# Designing a minibinder against S-adenosylmethionine decarboxylase proenzyme (Microgenomates group)

Target sequence: MTSTLIINQFAALIKLDKNFPENLSRLKEKGDAIIEKLGLTVVGQNHFEFTPQGITLAYILSQSHLVLHTWPELNVLHVDLMTCVPLEKDKVEGILRQVFVEEKIVEFNFKEV
Starting binder: DFFLFSFFKNFDDKETYKRASLELVIFVMSDSDDDDSEIEVDDVVITKKELHELLKEYALKILKEN

The two are predicted to dock like this:
Amino acid sequence: MTSTLIINQFAALIKLDKNFPENLSRLKEKGDAIIEKLGLTVVGQNHFEFTPQGITLAYILSQSHLVLHTWPELNVLHVDLMTCVPLEKDKVEGILRQVFVEEKIVEFNFKEV
Amino acid sequence: DFFLFSFFKNFDDKETYKRASLELVIFVMSDSDDDDSEIEVDDVVITKKELHELLKEYALKILKEN
Repeated sequence: MTSTLIINQFAALIKLDKNFPENLSRLKEKGDAIIEKLGLTVVGQNHFEFTPQGITLAYILSQSHLVLHTWPELNVLHVDLMTCVPLEKDKVEGILRQVFVEEKIVEFNFKEV
Repeated sequence: DFFLFSFFKNFDDKETYKRASLELVIFVMSDSDDDDSEIEVDDVVITKKELHELLKEYALKILKEN
């Protein structure tokens, strides 16, 4: 058991009405936008595209990770942000709502986990 | 019968969610190209697709409070 750092983990489920980011290029635009607005630095990234659909896009950040999972069959996107940098819950929520404004959020469930 | 339920049945829902999320990230960062690639989690062998489906189930369960 490691007891070295305080880790903040934020998780969102976001159901979208239109223009769901079904392909990798569109999903990367969203991930990049979240990271830019958080002011964090990407160290690495990778992805996996599931058959028949769905993507996991993972960003390794200098003291964090950001992961986006998609389930297009539900029009649901999941965001998992784990960080050692202090971030306010309301700031993270605001960024997520802003990034997905054009896709018309119809459900937004967000917790600090 | 959802096969994956049986091998996490002693975990509470939050622990299952957190473990599935972390393991999928590790899997994605370490693996190159195959849906049917397997990893071992607590002596259970699981595919990327199975883990993705497990995460879907538990993310919906714990994040939808209503």

Every statement about binding here is inferred from predicted structures; nothing was measured in the lab.

## Helix 2 and helix 3 across the strands

The first mutant carries two changes, M29Y in helix 2 and L63Q in helix 3. Its predicted hold on the target is looser than the starting design's, so the baseline stays as it is. Binder Met29 packs on target Gln45, Asn46, Ala58 and Ile60. Tyr29 keeps all four and adds a side-chain hydrogen bond to the backbone of Ala58. Leu63 packs on target Ala11, Leu13 and Lys111, while Gln63 keeps only Leu13 and gains a hydrogen bond to Glu107. The likelier weak point is position 63, where a polar side chain replaces a greasy one, but the pair is not separated.

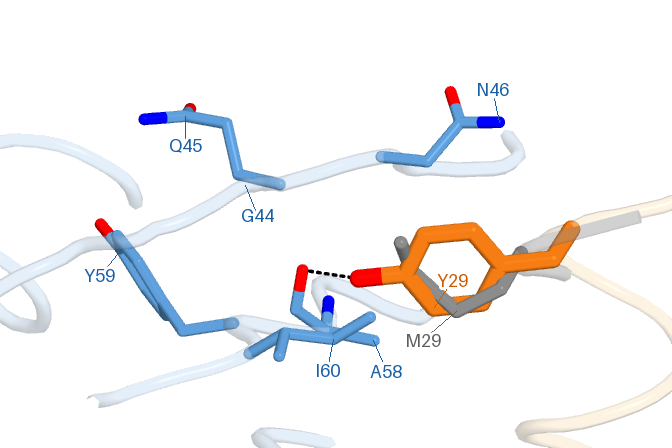
M29Y in the binder, with target residues Gln45, Asn46, Ala58 and Ile60; the old side chain is gray, the new one orange and the target blue. Only one of the repeated predictions is pictured each time, with dashes for its possible hydrogen bonds; some don't hold up in repeat predictions, and the text doesn't count them.

The next mutant pairs K18Y in helix 2 with K56P in helix 3. This is likely a severe setback, and neither change is kept. In the baseline, Lys18 packs on target Val113 and its side chain hydrogen-bonds to that residue's backbone. Lys56 packs on target Trp71 and Leu74 and forms a salt bridge with Glu73. The mutant's predicted complex never settles, so there are no new contacts to read. Proline tends to break helices, which may be the cause, though K18Y cannot be cleared.

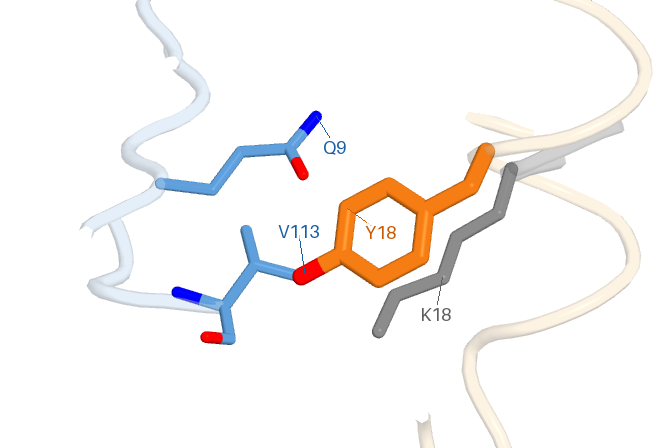
K18Y in the binder, with target residues Gln9 and Val113.

V28I, in helix 2, comes alone. As far as binding the target goes, it is predicted to be neutral, and the baseline keeps its valine. Val28 packs on target Asn46, His47 and Thr56, and its backbone hydrogen-bonds to Asn46. Ile28 keeps that backbone bond and the packing on His47 and Thr56, trading the packing on Asn46 for Phe48. One greasy side chain replaces another of similar shape, which probably explains why so little changes.

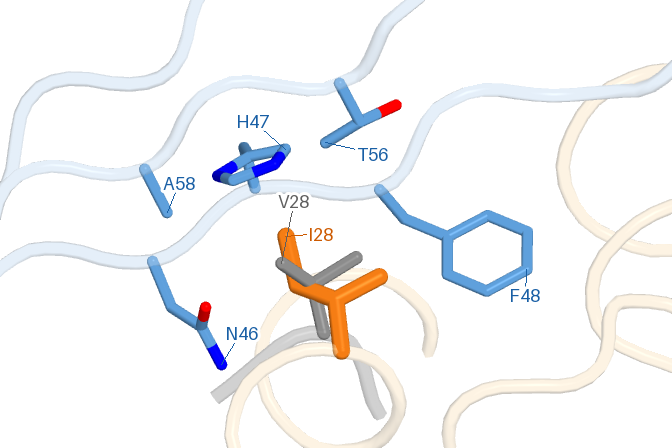
V28I in the binder, with target residues Asn46, His47, Phe48 and Thr56.

Three changes come together in the next mutant: D33Y in the loop after helix 2, and I62D and L63M in helix 3. The predicted verdict is reduced binding, and the baseline stands. Position 33 only grazes target Phe48, before and after. Ile62 offers a backbone hydrogen bond to Lys111; Asp62 instead makes a salt bridge with Lys111 and packs on Leu13. Met63 keeps Leu13 but gives up Ala11 and Lys111 for Lys15, Val76 and Glu107. Elsewhere, Lys64 loses its salt bridge with target Glu107. The new salt bridge evidently does not make up for the rest, but which change costs most is unclear.

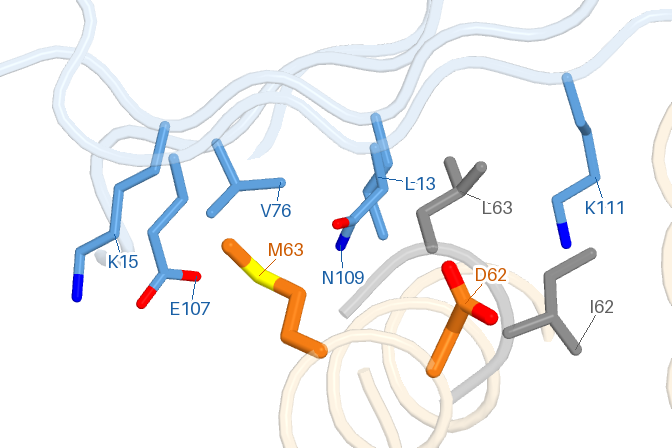
L63M and I62D in the binder, with target residues Leu13, Lys15, Val76, Glu107 and Lys111; the old binder is laid onto the new pose.

L24M and M29N both fall in helix 2. This double mutant should bind the target less avidly than the baseline, by prediction, and is not carried forward. Met24 packs on target His69 just as Leu24 does. Asn29, however, keeps only a faint touch on Asn46, where Met29 also covers Gln45, Ala58 and Ile60. The shorter, polar side chain probably leaves that greasy patch poorly filled. Lys18 also loses its hydrogen bond to the backbone of Val113, so the blame may be shared.

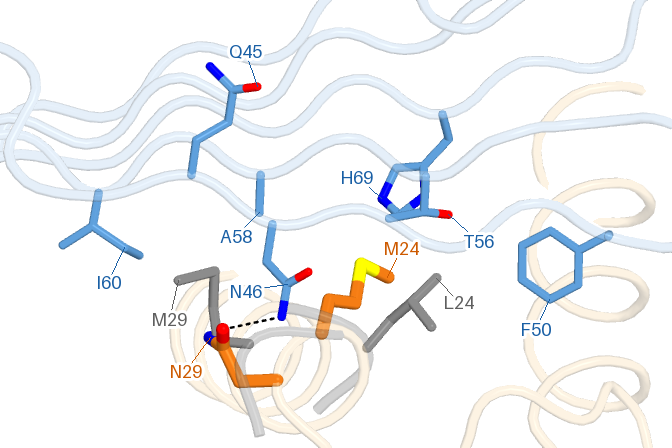
M29N and L24M in the binder, with target residues Gln45, Asn46, Ala58, Ile60 and His69.

V28F in helix 2 is paired with K64R in helix 3. With both in place, predicted affinity for the target holds steady, and the baseline is unchanged. Phe28 keeps the backbone hydrogen bond to Asn46 and packs on target Phe48, Phe50 and Thr56 in place of Asn46, His47 and Thr56. Arg64 has no steady contact, whereas Lys64 forms a salt bridge with Glu107. The whole pose shifts, with Tyr17 moving from His78 toward Gln9, Asp80 and Val113. New aromatic packing may offset the lost salt bridge, though the shift makes that hard to judge.

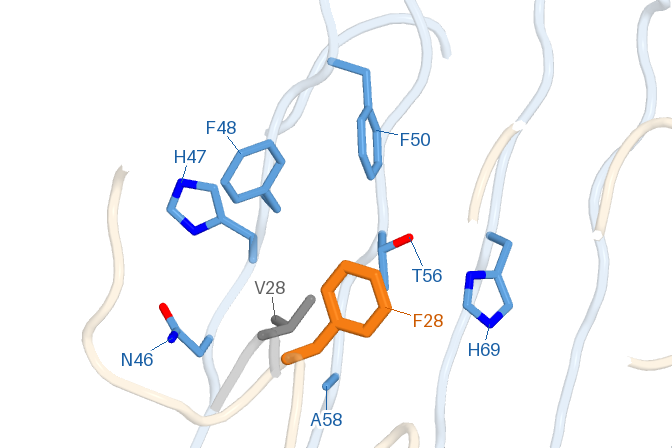
V28F in the binder, with target residues Asn46, His47, Phe48, Phe50 and Thr56.

## The core of the interface: positions 17, 24, 25, 60 and 63

The next mutant combines Y17R and L24R in helix 2 with L63I in helix 3. The predicted change in the binder's hold is toward much looser, so the baseline remains. Tyr17 packs on target His78 and hydrogen-bonds to it, Leu24 packs on His69, and Leu63 packs on Ala11, Leu13 and Lys111. The model finds no dependable placement for the mutant, so none of these contacts can be traced. Two added positive charges, one of them replacing a greasy leucine, are the likelier problem, but L63I is not tested apart from them.

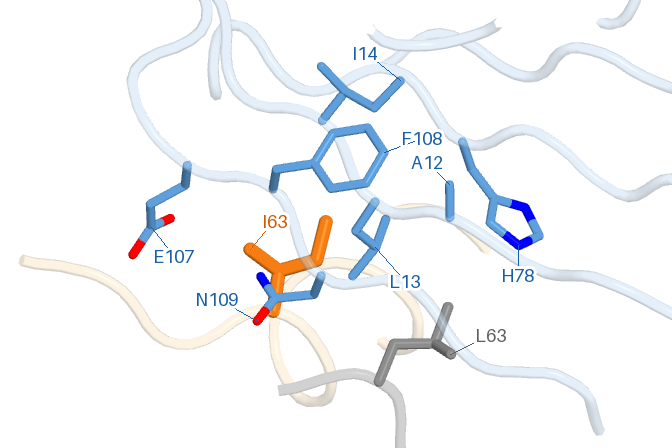
L63I in the binder, with target residues Ala12, Leu13, His78, Glu107 and Asn109; the mutant is laid onto the earlier design's pose.

V25E in helix 2 comes with L60P in helix 3. The pair is likely a serious setback, and the baseline keeps both original residues. Val25 packs on target Val67, and Leu60 packs on Leu13. Again the predicted complex is too uncertain to yield contacts. Either change could plausibly do this: a charge set against a valine, or a proline within a helix.

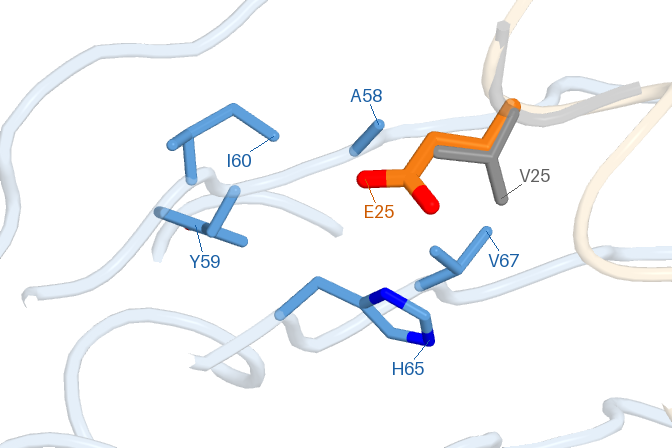
V25E in the binder, with target residues Ala58, Ile60, His65 and Val67.

## Position 56 and the loop edge

K56F is a single change in helix 3. As far as binding the target goes, it is predicted to be beneficial, and it becomes part of the new baseline. Lys56 packs on target Trp71 and Leu74 and has a salt bridge with Glu73. Phe56 gives up the salt bridge but packs on Leu13, Trp71, Leu74 and Val76. Tyr17 also gains contacts with Asp80 and Val113, while Val25 loses its packing on Val67. An aromatic ring probably suits this greasy pocket better than a charged chain does.

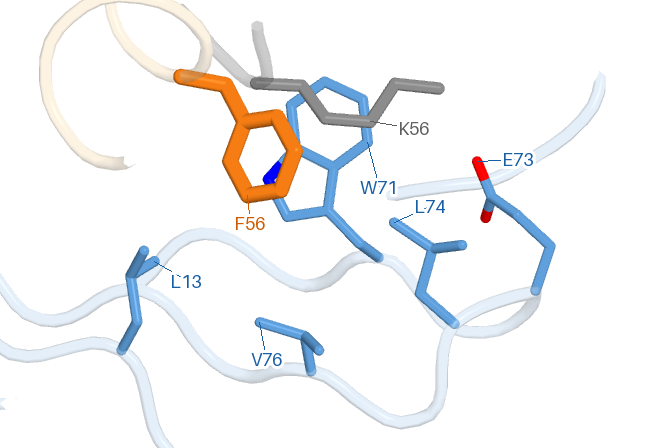
K56F in the binder, with target residues Leu13, Trp71, Glu73, Leu74 and Val76.

The next mutant carries F2E and F7K in helix 1, and K48A at the helix 3 edge. The predicted verdict is improved binding, and all three changes join the baseline. Positions 2 and 7 have no steady target contact before or after. Lys48 packs on target Phe48 and Phe50; Ala48 only grazes Phe50. Meanwhile, binder Phe27 gains packing on Phe48, and Val28 gains packing on Ala58. Trimming the long lysine may let those neighbors settle closer, but the helix 1 changes could also contribute.

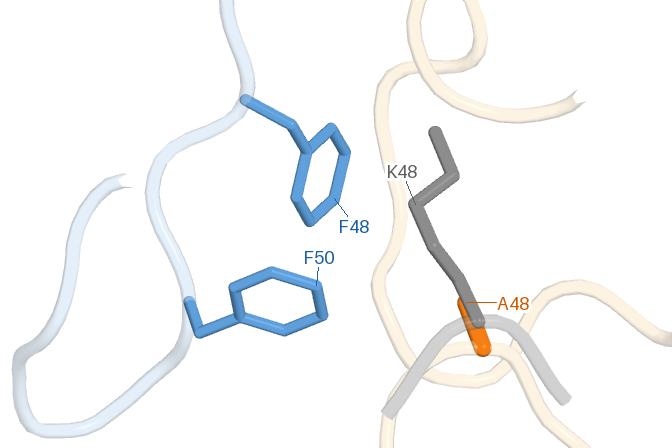
K48A in the binder, with target residues Phe48 and Phe50.

D31Y in the loop, together with E53L and F56L in helix 3, makes the next mutant. It should bind the target less avidly than the baseline, by prediction, so none of the three is kept. Asp31 hydrogen-bonds to target Asn46, and Tyr31 has no steady contact. Glu53 lightly touches Trp71, and Leu53 loses even that. Phe56 packs on Leu13, Trp71, Leu74 and Val76, but Leu56 keeps only Trp71. The smaller side chain at 56 probably fills less of the pocket, though the lost Asp31 bond may matter too.

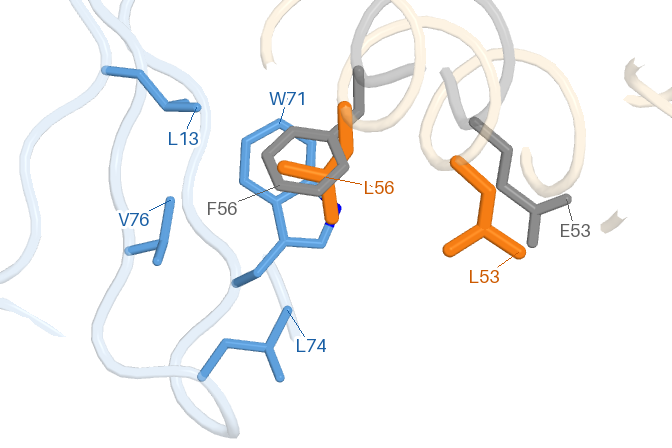
F56L and E53L in the binder, with target residues Leu13, Trp71, Leu74 and Val76.

## Position 25 and the strand-facing leucines

V25N is made alone in helix 2. With it, predicted affinity for the target goes down sharply, and valine stays in the baseline. Val25 now packs on target His65 and Val67; Asn25 keeps Val67 but loses His65. Nearby, Tyr17 loses Val113, Val28 loses Ala58 and Ala59 loses His78. A polar side chain of similar size probably sits poorly against this greasy surface, and since nothing else changes, the loss belongs to this position.

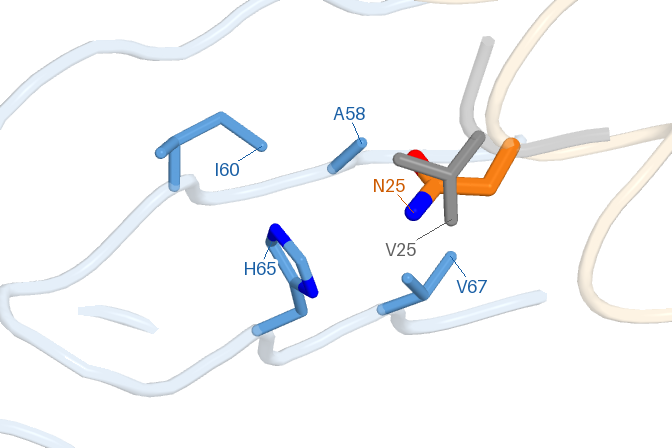
V25N in the binder, with target residues His65 and Val67.

F27Y in helix 2 joins L60T and L63E in helix 3. The predicted hold on the target is much looser, and the baseline does not move. Phe27 packs on target Phe48 and Leu60 on Leu13. Leu63 now covers Ala11, Ala12, Leu13, Asn109, Phe110 and Lys111. No trustworthy pose comes back for the mutant. Replacing two leucines with polar side chains, one of them charged, likely weakens the greasy packing, but the three changes cannot be ranked.

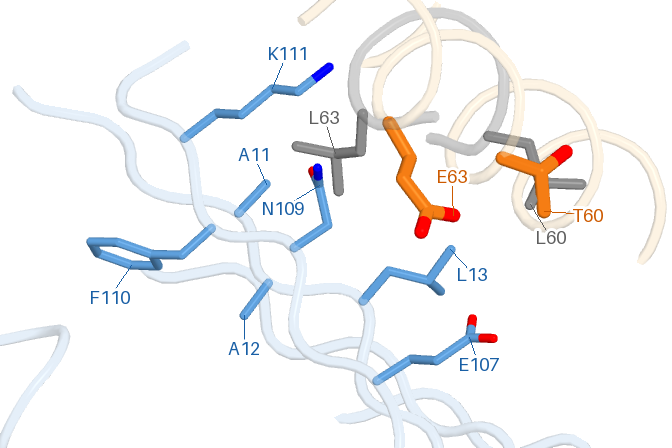
L63E and L60T in the binder, with target residues Ala11, Ala12, Leu13, Asn109, Phe110 and Lys111.

Y17K and V25I, both in helix 2, come together. The pair is likely a large setback and is left out of the baseline. Tyr17 packs on target Ala11, His78, Asp80 and Val113, with hydrogen bonds to His78 and Asp80; Val25 packs on His65 and Val67. The prediction for the mutant is too unsettled to show what replaces them. Lysine could still pair with Asp80 but has no aromatic ring for the rest, so Y17K is the likelier culprit, without proof.

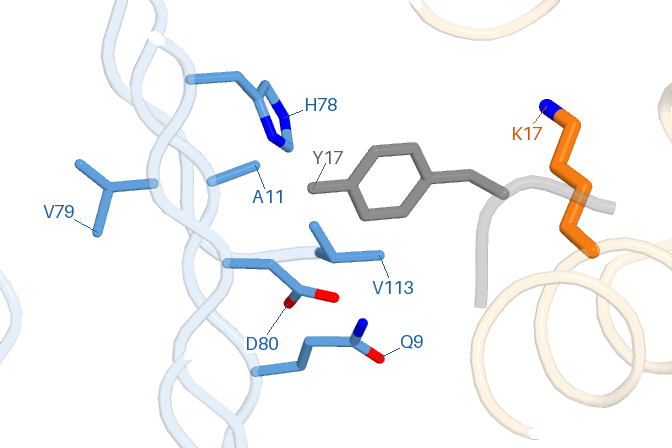
Y17K in the binder, with target residues Ala11, His78, Asp80 and Val113.

L24N and V25T in helix 2 are combined with D35F in the loop. As far as binding the target goes, the trio is predicted to be strongly detrimental, and the baseline holds. Asn24 only skims target Thr56, Val67 and His69, where Leu24 packs firmly on His69. Thr25 keeps both of valine's contacts. Asp35 packs on Phe48 and Phe50, and its side chain hydrogen-bonds to the backbone of Thr51; Phe35 keeps only Phe48. The loss of that hydrogen bond is one plausible reason among several.

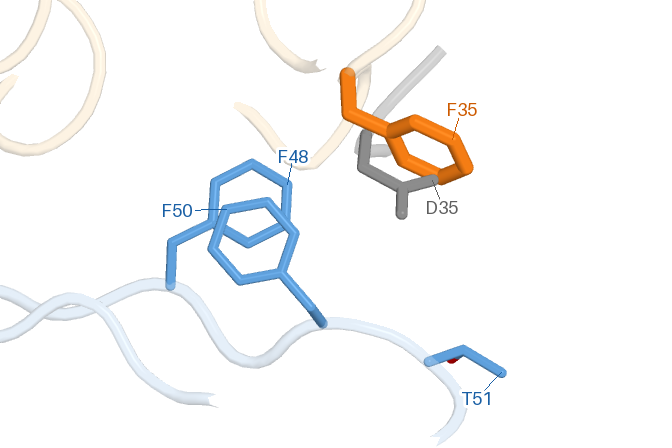
D35F in the binder, with target residues Phe48, Phe50 and Thr51.

L63F stands alone in helix 3. The predicted verdict is much reduced binding, so leucine stays. Phe63 touches the same six target residues as Leu63: Ala11, Ala12, Leu13, Asn109, Phe110 and Lys111. Elsewhere, Tyr17 loses its packing on Asp80, Val28 loses Ala58 and Phe56 loses Leu13. The contacts at position 63 do not explain the drop; the bulkier ring may push neighboring parts of the binder out of place.

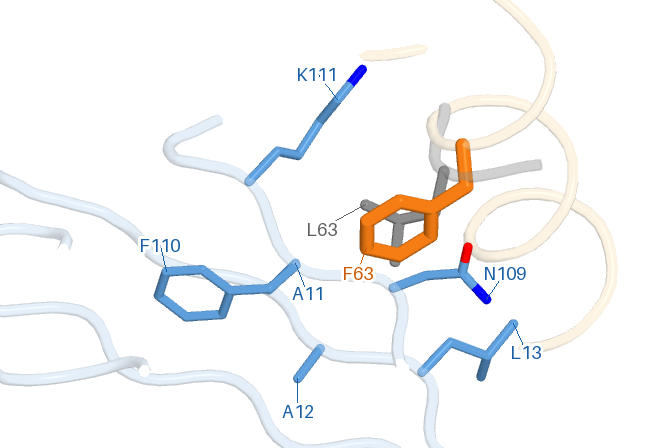
L63F in the binder, with target residues Ala11, Ala12, Leu13, Asn109, Phe110 and Lys111.

## The loop at position 35

D1S, at the start of the chain, comes with D35Q in the loop. This mutant should bind the target more avidly than the baseline, by prediction, and both changes are adopted. Position 1 has no steady target contact with either residue. Gln35 keeps the packing on target Phe48 and Phe50 and the side-chain hydrogen bond to the backbone of Thr51, and adds packing on Thr51 itself. A longer, uncharged side chain that can still hydrogen-bond probably suits this spot, though D1S is not ruled out as a contributor.

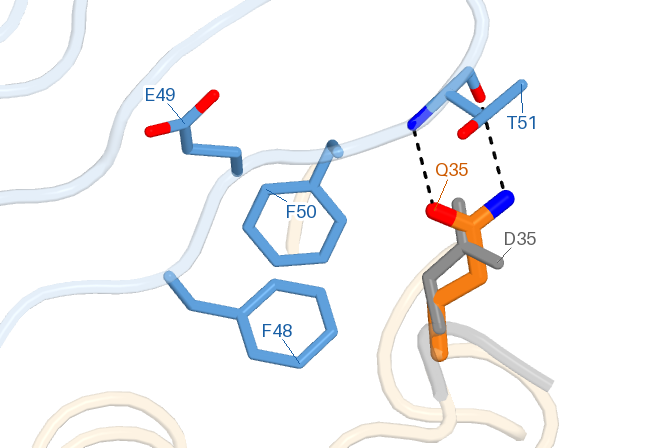
D35Q in the binder, with target residues Phe48, Phe50 and Thr51.

## The resulting design

The best design overall is this last baseline, which carries D1S, F2E, F7K, D35Q, K48A and K56F. It is predicted to bind far better than the starting design, with a confident modelled interface.

Final binder: SEFLFSKFKNFDDKETYKRASLELVIFVMSDSDDQDSEIEVDDVVITAKELHELLFEYALKILKEN

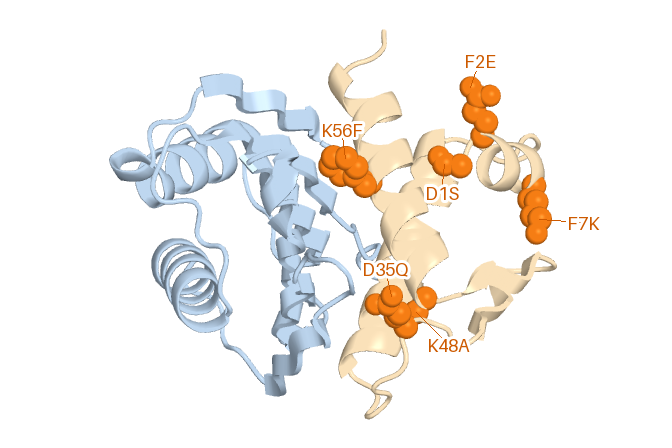
The whole final complex, with the target pale blue, the binder pale orange and the side chains that differ from the start shown as orange spheres.

## What this target wants from a binder

The predictions favor two binder helices lying against the target's strands, with greasy side chains at the center and hydrogen-bonding groups around them.

Position 56 carries the clearest gain. It favors phenylalanine, which packs among target Leu13, Trp71, Leu74 and Val76. Lysine is predicted to be weaker there; leucine and proline appear only in losing combinations.

Position 63 favors leucine against Ala11, Leu13 and Lys111. Phenylalanine alone is predicted to be much worse, and every mutant with glutamine, methionine, isoleucine or glutamate there also loses ground, though always with other changes present. Leucine at 60 looks worth keeping too, on the weaker evidence of two combined mutants.

Position 25 favors valine beside His65 and Val67. Asparagine alone is predicted to cost a lot; glutamate, isoleucine and threonine fare badly only in company. Leucine at 24, methionine at 29 and tyrosine at 17 also look best left alone, again from combined changes. Tyrosine offers both a ring for His78 and hydrogen bonds to His78 and Asp80, which neither arginine nor lysine can fully replace.

Position 28 is more forgiving: isoleucine is predicted to match valine, and phenylalanine does so alongside K64R. At the loop edge, position 35 appears to want a side chain that reaches the backbone of Thr51 while resting on Phe48 and Phe50. Glutamine does this in the best design, while phenylalanine loses the bond in a mutant that fares badly. A small alanine at 48 is acceptable there and possibly helpful.

What the predictions advise against is putting polar or charged groups at the greasy central positions, placing proline within the binding helices, and assuming that a larger side chain, or an unchanged set of contacts, means a better fit.